# Designing a minibinder for a Dyella DUF7716 protein

The target is a DUF7716 domain-containing protein from Dyella, and the sequence used here may be a single domain of it. Its binding site spans helices, strands and loops, mixing aromatic and small nonpolar side chains with many acidic ones.

Target sequence: MSELLTLREAIDAVTDAFDQGDGWDRYAWVYIRGQITEPSCRLYLSHVADEDDALIADHGEALPPFAAQHHLRHFLEAADFAEVLFVHRRHHPSPTLDDLARALDYYRKHDSFLGVPPESL

The binder has 63 residues, arranged as two helices joined by a loop.

Starting sequence: SEERKAILKALYRQFSETMAELRKISKEAYERFGFNDPVMAILRAQRKEVARRKQEVLRLIAQ

The two are predicted to dock like this:
């Protein structure tokens, strides 16, 4: 079921799916409206099947209809989103929602994990 | 041209199949070795490259 999620809701959904072992089969992409570090951001977790319905947009971006309807953009592959959360939690005990948002923002911008030396990965 | 677009669409399908295979391999590696294994970094890099190439192909189709 497609819906716009808060960051907390998206984190919980992705975490639950990957903990249960079906995240790779369930979620393909995280789409976003707004900035990940702002409370007003909204996220959409596409199912793998939703990507079969993607339409080519003017700038070459393939967006599922729900993402196009809500003016979203690609944020991260769902598996990468999950990995950022898992890496950050492993190296930083009891992270806040804001901590996780900063970790996600850093990864999106730098293609590397916030506060984790390369040798620790 | 229609010939170029047909080739690009075939290439897009090939990259889509490659991505599906990489996701399958990534799932198996994750289950066996966990997130921190070096093979996961290699697979992540490969998925990112395929995704980039798919976007490039989509842009060419849109021209």
């Amino acid at each position: 079921m497609s819906e716009l999620l808060t960051l907390r809701e998206a984190i919980d959904a992705v975490t639950d799916a990957f903990d249960q072992g079906d995240g790779w089969d369930r979620y393909a992409w995280v789409y976003i409206r707004g900035q990940i570090t702002e409370p007003s951001c909204r996220l959409y977790l596409s199912h793998v099947a939703d990507e079969d319905d993607a339409l080519i947009a003017d700038h070459g971006e393939a967006l599922p209809p729900f993402a196009a309807q809500h003016h979203l953009r690609h944020f991260l592959e769902a598996a990468d989103f999950a990995e950022v959360l898992f890496v950050h939690r492993r190296h930083h005990p009891s992270p806040t929602l804001d901590d996780l948002a900063r970790a996600l923002d850093y990864y999106r911008k730098h293609d590397s994990f916030l506060g984790v030396p390369p040798e620790s990965l | 041209s229609e010939e170029r677009k047909a080739i690009l669409k075939a290439l897009y399908r090939q990259f889509s199949e490659t991505m599906a295979e990489l996701r399958k391999i990534s799932k198996e590696a994750y289950e066996r070795f966990g997130f921190n294994d070096p093979v996961m970094a290699i697979l992540r890099a490969q998925r990112k490259e395929v995704a980039r190439r798919k976007q490039e192909v989509l842009r060419l189709i849109a021209q």

All structures and binding effects described here come from computer prediction, not from laboratory measurement. Each round makes one or more changes to the template, meaning the best design so far.

## Helix 1 and the loop

Is S26L likely to strengthen binding? No, it probably weakens it greatly. Ser26, in the binder's first helix, rests against the target's Trp24, and with leucine there the binder has no reliably predicted position on the target. The space beside the tryptophan ring may be too tight for the larger side chain.

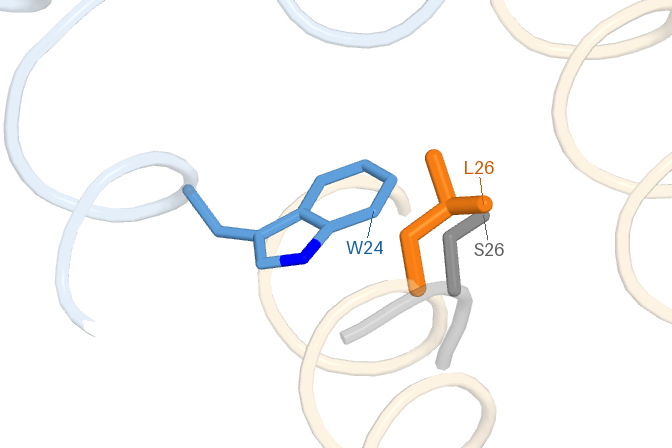
S26L beside target Trp24, with the old side chain in gray, the new one in orange and the target in blue. Only one of the repeated predictions is pictured each time, with dashes for its possible hydrogen bonds; only those that persist from model to model count as bonds in the text.

Would S26L together with F35I be a gain or a loss for binding? A large loss is predicted. In the template, binder Ser26 meets target Trp24, while Phe35 in the binder's loop lies against target Glu83. The variant cannot be placed with confidence. Since S26L does this alone, the round says little about isoleucine at position 35.

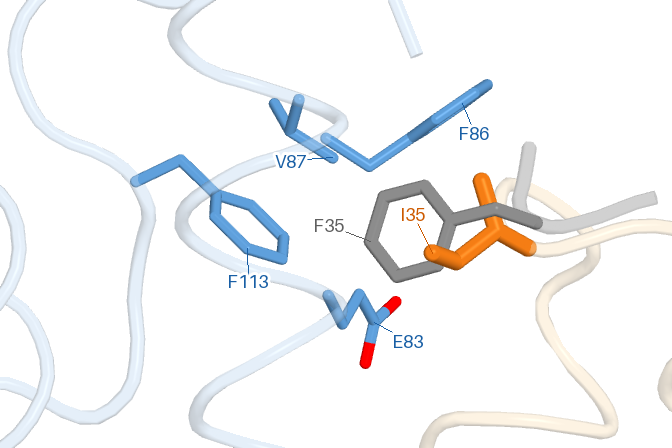
F35I with target Glu83, Phe86, Val87 and Phe113.

If we swap in Y12L, does the binder hold onto the target any differently? Yes, it is predicted to hold on better. Neither tyrosine nor leucine at this helix 1 position keeps a steady contact with the target. Elsewhere, however, binder Phe35 now reaches target Phe18, and binder Ala51 meets target Trp29. The effect seems indirect, perhaps a shift in how the helices settle together. Y12L joins the template.

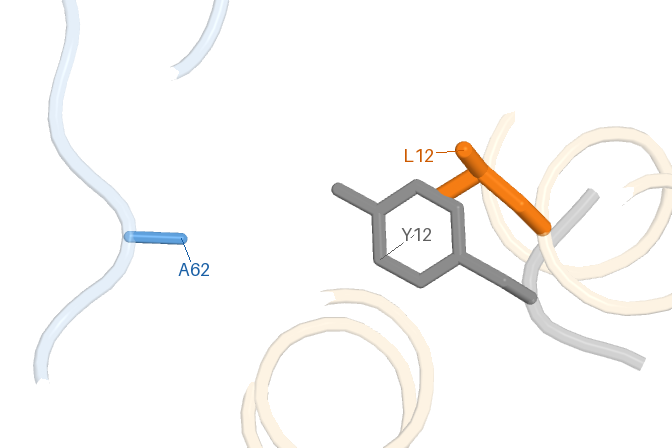
Y12L with target Ala62.

## Helix 2 beside target Ala62

How does Q55I change affinity for the target? It probably lowers it sharply. In the template, Gln55 on helix 2 lies against target Ala62 and hydrogen-bonds to its backbone. Isoleucine has no polar group to make that bond and only grazes target Gly60. New contacts, from binder Met40 to target Trp24 and from binder Arg59 to the backbone of target Gly60, apparently do not compensate.

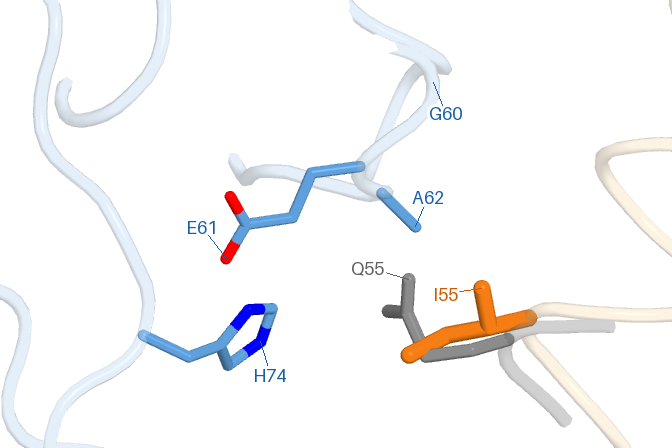
Q55I with target Gly60, Glu61, Ala62 and His74.

Is Q55N likely to improve binding? No, it probably weakens it. Asparagine keeps the amide but is one carbon shorter, and it scarcely reaches target Ala62, leaving the hydrogen bond unmade. Binder Leu58 also trades target Ala54 for Ile56. The amide seems to need the full length of glutamine.

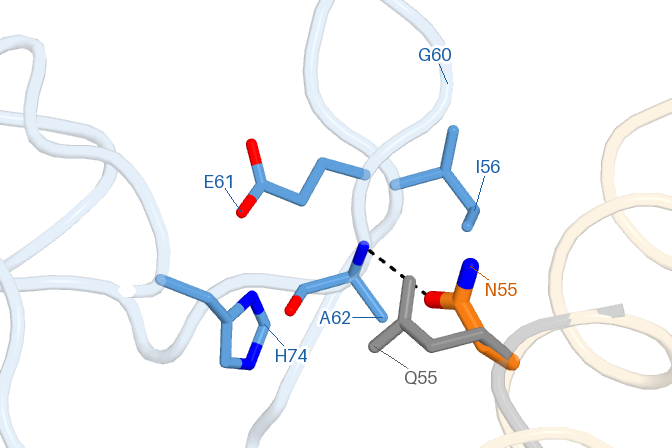
Q55N with target Ile56, Gly60, Glu61, Ala62 and His74.

## Around the turn between the helices

Would F35R be a gain or a loss? A loss, according to the prediction. The template's Phe35 sits among target Phe18, Ala82, Glu83 and Phe86. Arginine keeps the last two and forms a salt bridge with Glu83, but binder Arg44 loses its own bridge to that residue. Binder Tyr30 also leaves target Trp24, and binder Lys48 loses its hydrogen bond to target Tyr107. This largely nonpolar patch may suit a ring better than a flexible, charged chain.

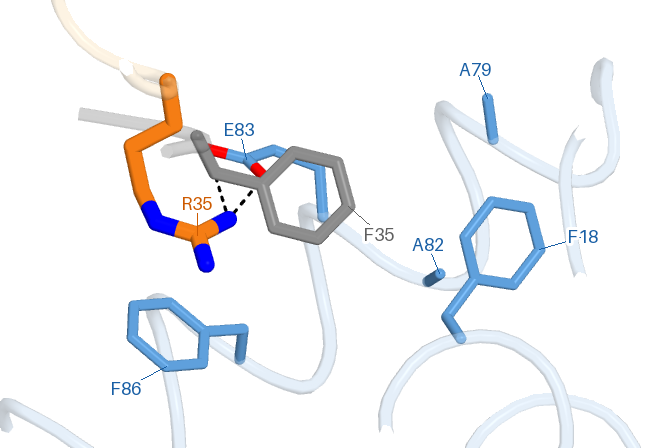
F35R with target Phe18, Ala79, Ala82, Glu83 and Phe86.

With M19Q and Y30F swapped in, does the binder hold on any differently? Not really; predicted binding is about the same, and the template stays. On helix 1, Met19 only brushes target Glu77, and glutamine finds no lasting partner. Phe30 keeps the tyrosine's contact with target Trp24 and adds target Phe18. Binder Asn36 gains contacts with target Glu83 and Val87, while binder Ala51 leaves target Trp29. The hydroxyl of Tyr30 appears dispensable in this setting.

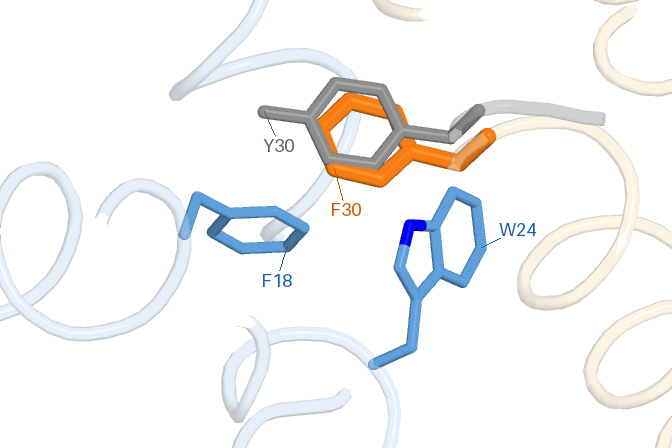
Y30F with target Phe18 and Trp24.

How do Y30F and F35H together affect affinity? They probably leave it unchanged, and neither is kept. Binder Phe30 now only skims target Trp24. His35 gives up target Phe18 and Ala82, but lies against Glu83, Phe86 and Val87 and hydrogen-bonds to Glu83. Binder Arg23 and Arg44 gain packing against target Trp24 and Glu83 respectively, while binder Lys27 loses packing against target Asp25. A polar ring may be able to offset lost nonpolar contact with a hydrogen bond.

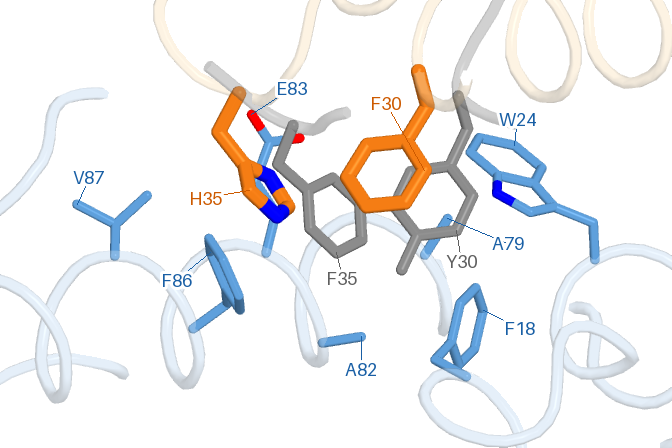
F35H and Y30F with target residues including Phe18, Trp24, Glu83, Phe86 and Val87.

## Along helix 2

Is Q55V likely to tighten binding? No, it probably weakens it a great deal. Valine still touches target Ala62 but cannot make glutamine's hydrogen bond to the backbone. Binder Ala51 comes away from target Trp29, and binder Leu58 from target Ala54 and Ala62. This stretch seems to loosen without the bond, and valine's modest tendency to form helices could add to the cost.

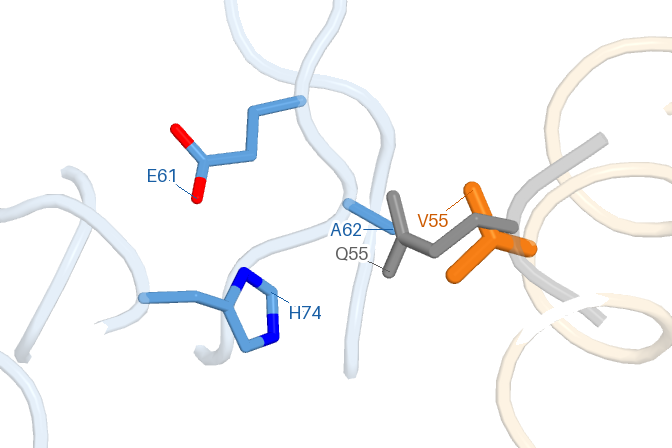
Q55V with target Glu61, Ala62 and His74.

Would Q55W be a gain or a loss for binding? A heavy loss is expected. Tryptophan spreads over target Trp29, Ala62 and His74, yet the hydrogen bond to the Ala62 backbone disappears. So do the links from binder Lys48 to target Tyr107 and from binder Leu58 to target Ala54. Covering more surface apparently cannot replace a well-placed polar group here.

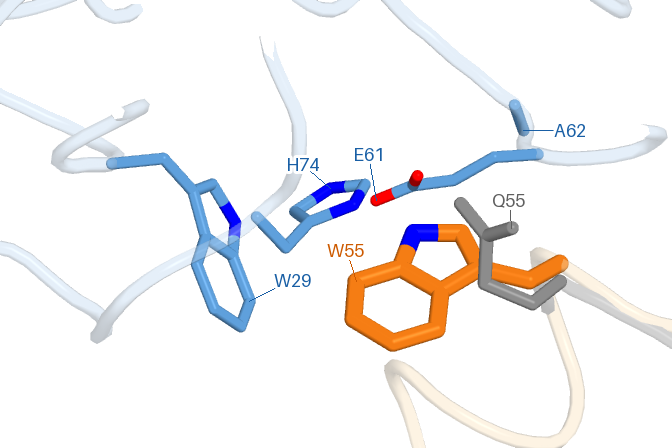
Q55W with target Trp29, Glu61, Ala62 and His74.

If we introduce R44F, does the binder's grip change? Yes, it is predicted to lose much of its hold. Arg44 on helix 2 lies against target Asp80, forms a salt bridge with target Glu83 and hydrogen-bonds to target Tyr107. Phenylalanine retains only the Asp80 contact. Binder Lys48 and Leu58 also lose target Tyr107 and Ala54 respectively, although binder Met40 gains target Trp24. A nonpolar ring is plausibly a poor partner for this acidic surface.

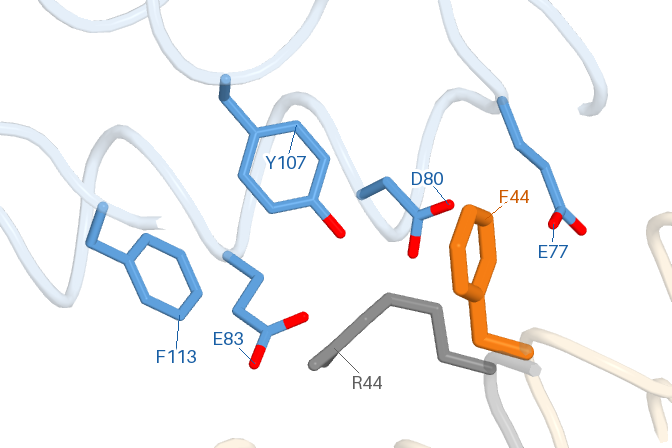
R44F with target Glu77, Asp80, Glu83, Tyr107 and Phe113.

## Helix 1 beside target Trp24

What does S26G do to affinity? It probably lowers it. Serine nestles against target Trp24, whereas glycine hardly reaches it, although binder Met40 picks up a contact with that ring. Glycine may both leave a gap and make the helix less stable. Taken with S26L, this suggests that position 26 needs a side chain, but a small one.

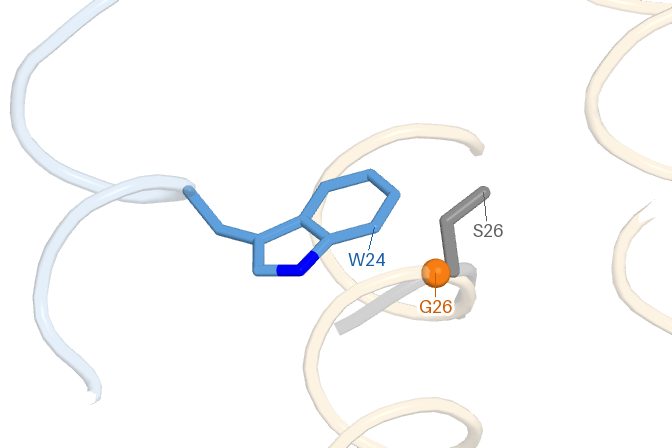
S26G with target Trp24.

Are S26L and K27W together likely to strengthen binding? No, they probably weaken it severely. In the template, Ser26 and Lys27 both touch target Trp24, and Lys27 also lies against target Asp25 and forms a salt bridge with it. The variant yields no trustworthy arrangement of the complex. S26L alone is enough for that, so the effect of K27W remains unknown.

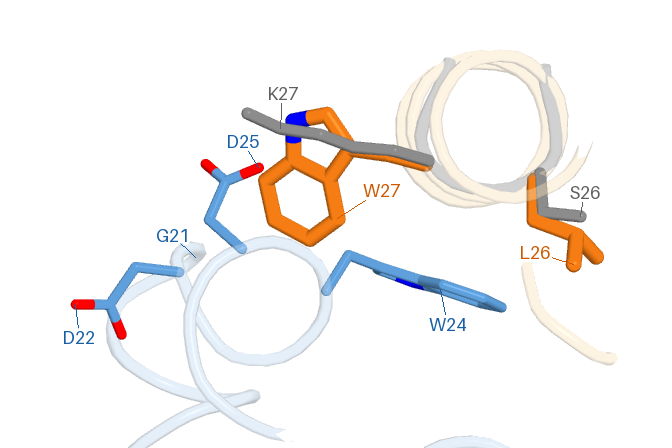
K27W and S26L, laid onto the earlier design's pose, with target Gly21, Asp22, Trp24 and Asp25.

Would K27I be a gain or a loss? A large predicted loss. Isoleucine preserves contact with target Trp24 but gives up both the packing and the salt bridge with target Asp25, and binder Tyr30 slips off Trp24. Lysine seems to do two jobs, laying its carbon chain against the ring while its charged tip pairs with the acid.

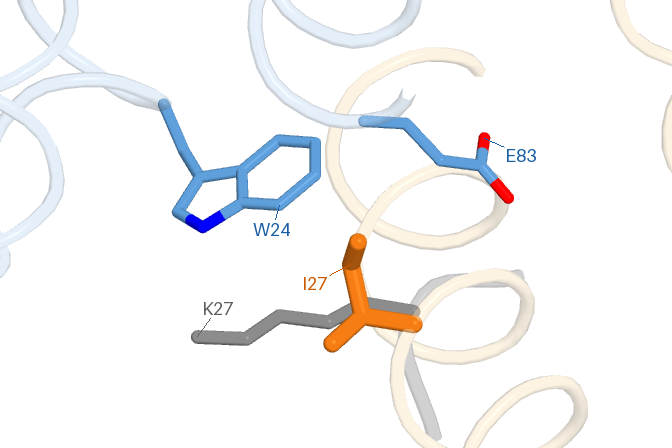
K27I, with the old binder laid onto the new pose, beside target Trp24 and Glu83.

## The loop and its flanking helices

If we swap in N36G, does the binder hold on any differently? Yes, it is predicted to hold on far better. Asn36 in the loop makes only glancing contact with target Phe86, Arg90 and Leu121, whereas Gly36 hydrogen-bonds through its backbone to target Glu83. Glycine allows backbone angles that are difficult for other residues, which may let the loop settle against the target. Elsewhere, binder Met40 gains target Trp24, while binder Lys27 loses packing against target Asp25 and binder Lys48 loses its bond to target Tyr107. N36G joins Y12L in the template.

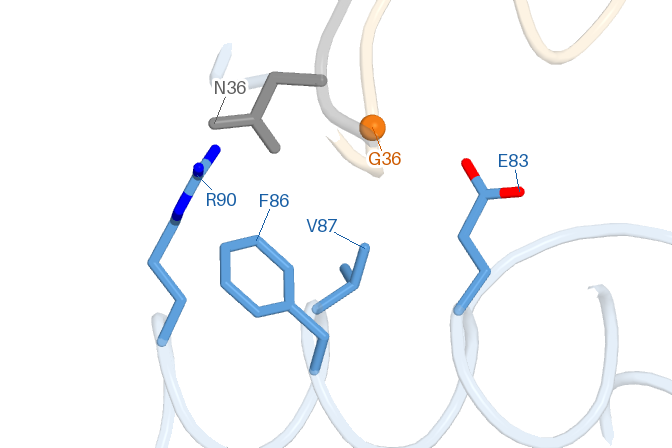
N36G with target Glu83, Phe86, Val87 and Arg90.

How do F15L and V57A change affinity? They probably leave it where it is. Position 15 on helix 1 and position 57 on helix 2 have no sustained contact with the target before or after, which fits a neutral result. The pair is not carried forward.

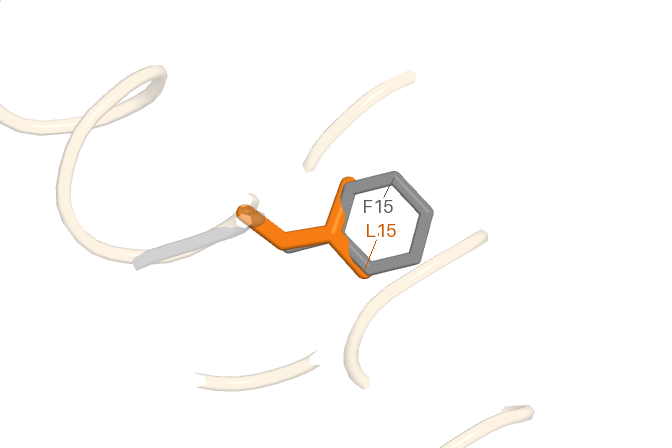
F15L, with no target residue close enough to be drawn.

Is F35Y combined with L60A likely to strengthen binding? No, it probably weakens it. Tyr35 keeps target Glu83 and Phe86 but loses Phe18 and Ala82, while position 60 on helix 2 stays out of steady contact. Binder Tyr30 loses the hydrogen bond it makes in this template to the backbone of target Phe18, and target Trp24 exchanges binder Met40 for Arg23. The added hydroxyl may fit the nonpolar patch poorly, but an indirect cost from L60A cannot be excluded.

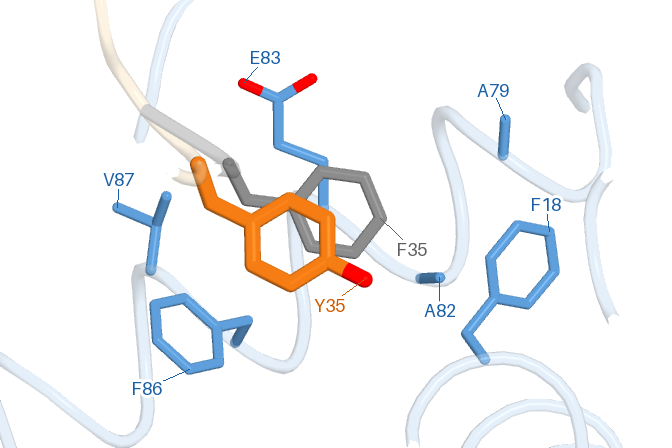
F35Y with target residues including Phe18, Ala82, Glu83 and Phe86.

Would F15L with Y30M be a gain or a loss? A predicted gain, and both changes enter the template. Position 15 still has no regular target partner. Met30 gives up the tyrosine's bond to the backbone of target Phe18 and only grazes target Trp24, so the local contacts do not explain the result. Elsewhere, binder Arg23 gains packing against Trp24 as binder Met40 loses it, and the backbone of binder Phe35 bonds to target Arg90. The neutral round with F15L and V57A hints at a role for Y30M, but neither change is tested alone.

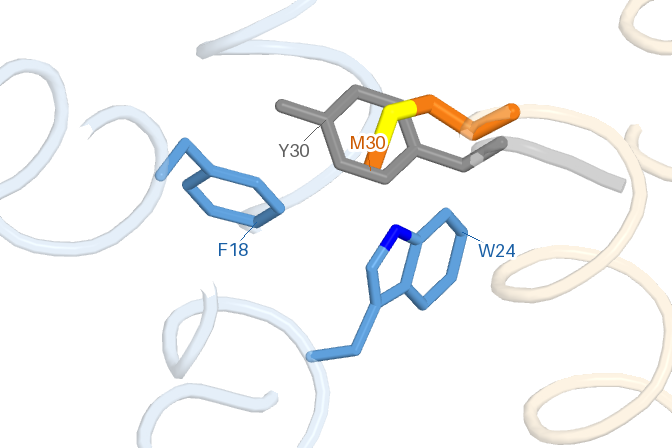
Y30M with target Phe18 and Trp24.

## The whole interface

The best design overall carries Y12L, F15L, Y30M and N36G. It is predicted to bind far better than the starting design, and its interface is modelled with confidence.

Final sequence: SEERKAILKALLRQLSETMAELRKISKEAMERFGFGDPVMAILRAQRKEVARRKQEVLRLIAQ

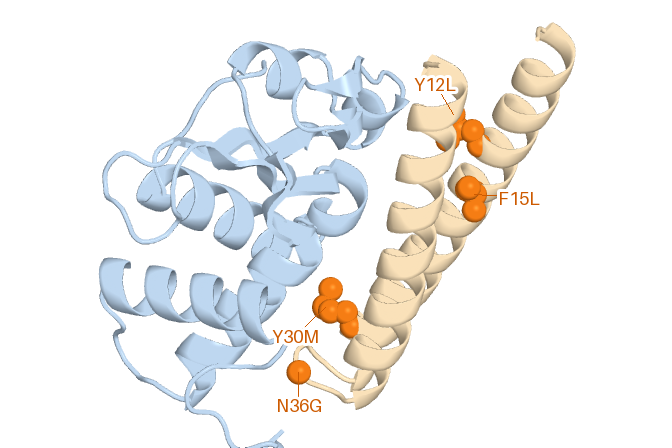
The whole final complex, with the target in pale blue, the binder in pale orange and the side chains that differ from the start as orange spheres.

On helix 1, the predictions favor a close fit around target Trp24. Binder Arg23 bonds to the backbone of target Trp24 and Tyr27, a small Ser26 sits against the ring, and Lys27 pairs with target Asp25. In the loop, they favor Phe35 on the patch formed by target Phe18, Ala82, Glu83 and Phe86, followed by a glycine whose backbone can reach Glu83.

On helix 2, the favored design presents positive charges, with Arg47 facing target Glu77 and Asp80, and Arg44 and Lys48 ending up paired with target Asp111. Further along, Gln55 supplies an amide long enough to reach the backbone of target Ala62, and Arg59 bonds to that of target Gly60. Around them, binder Ala51, Leu58 and Ala62 make nonpolar contact with target Trp29, Ala54 and Ile56 respectively.

The predictions argue against leucine or glycine at binder position 26, arginine at 35, a shorter amide at 55, and nonpolar replacements for Lys27, Arg44 or Gln55. They also reward attention to positions with little direct contact, favoring leucine at 12 and the pairing of Leu15 with Met30.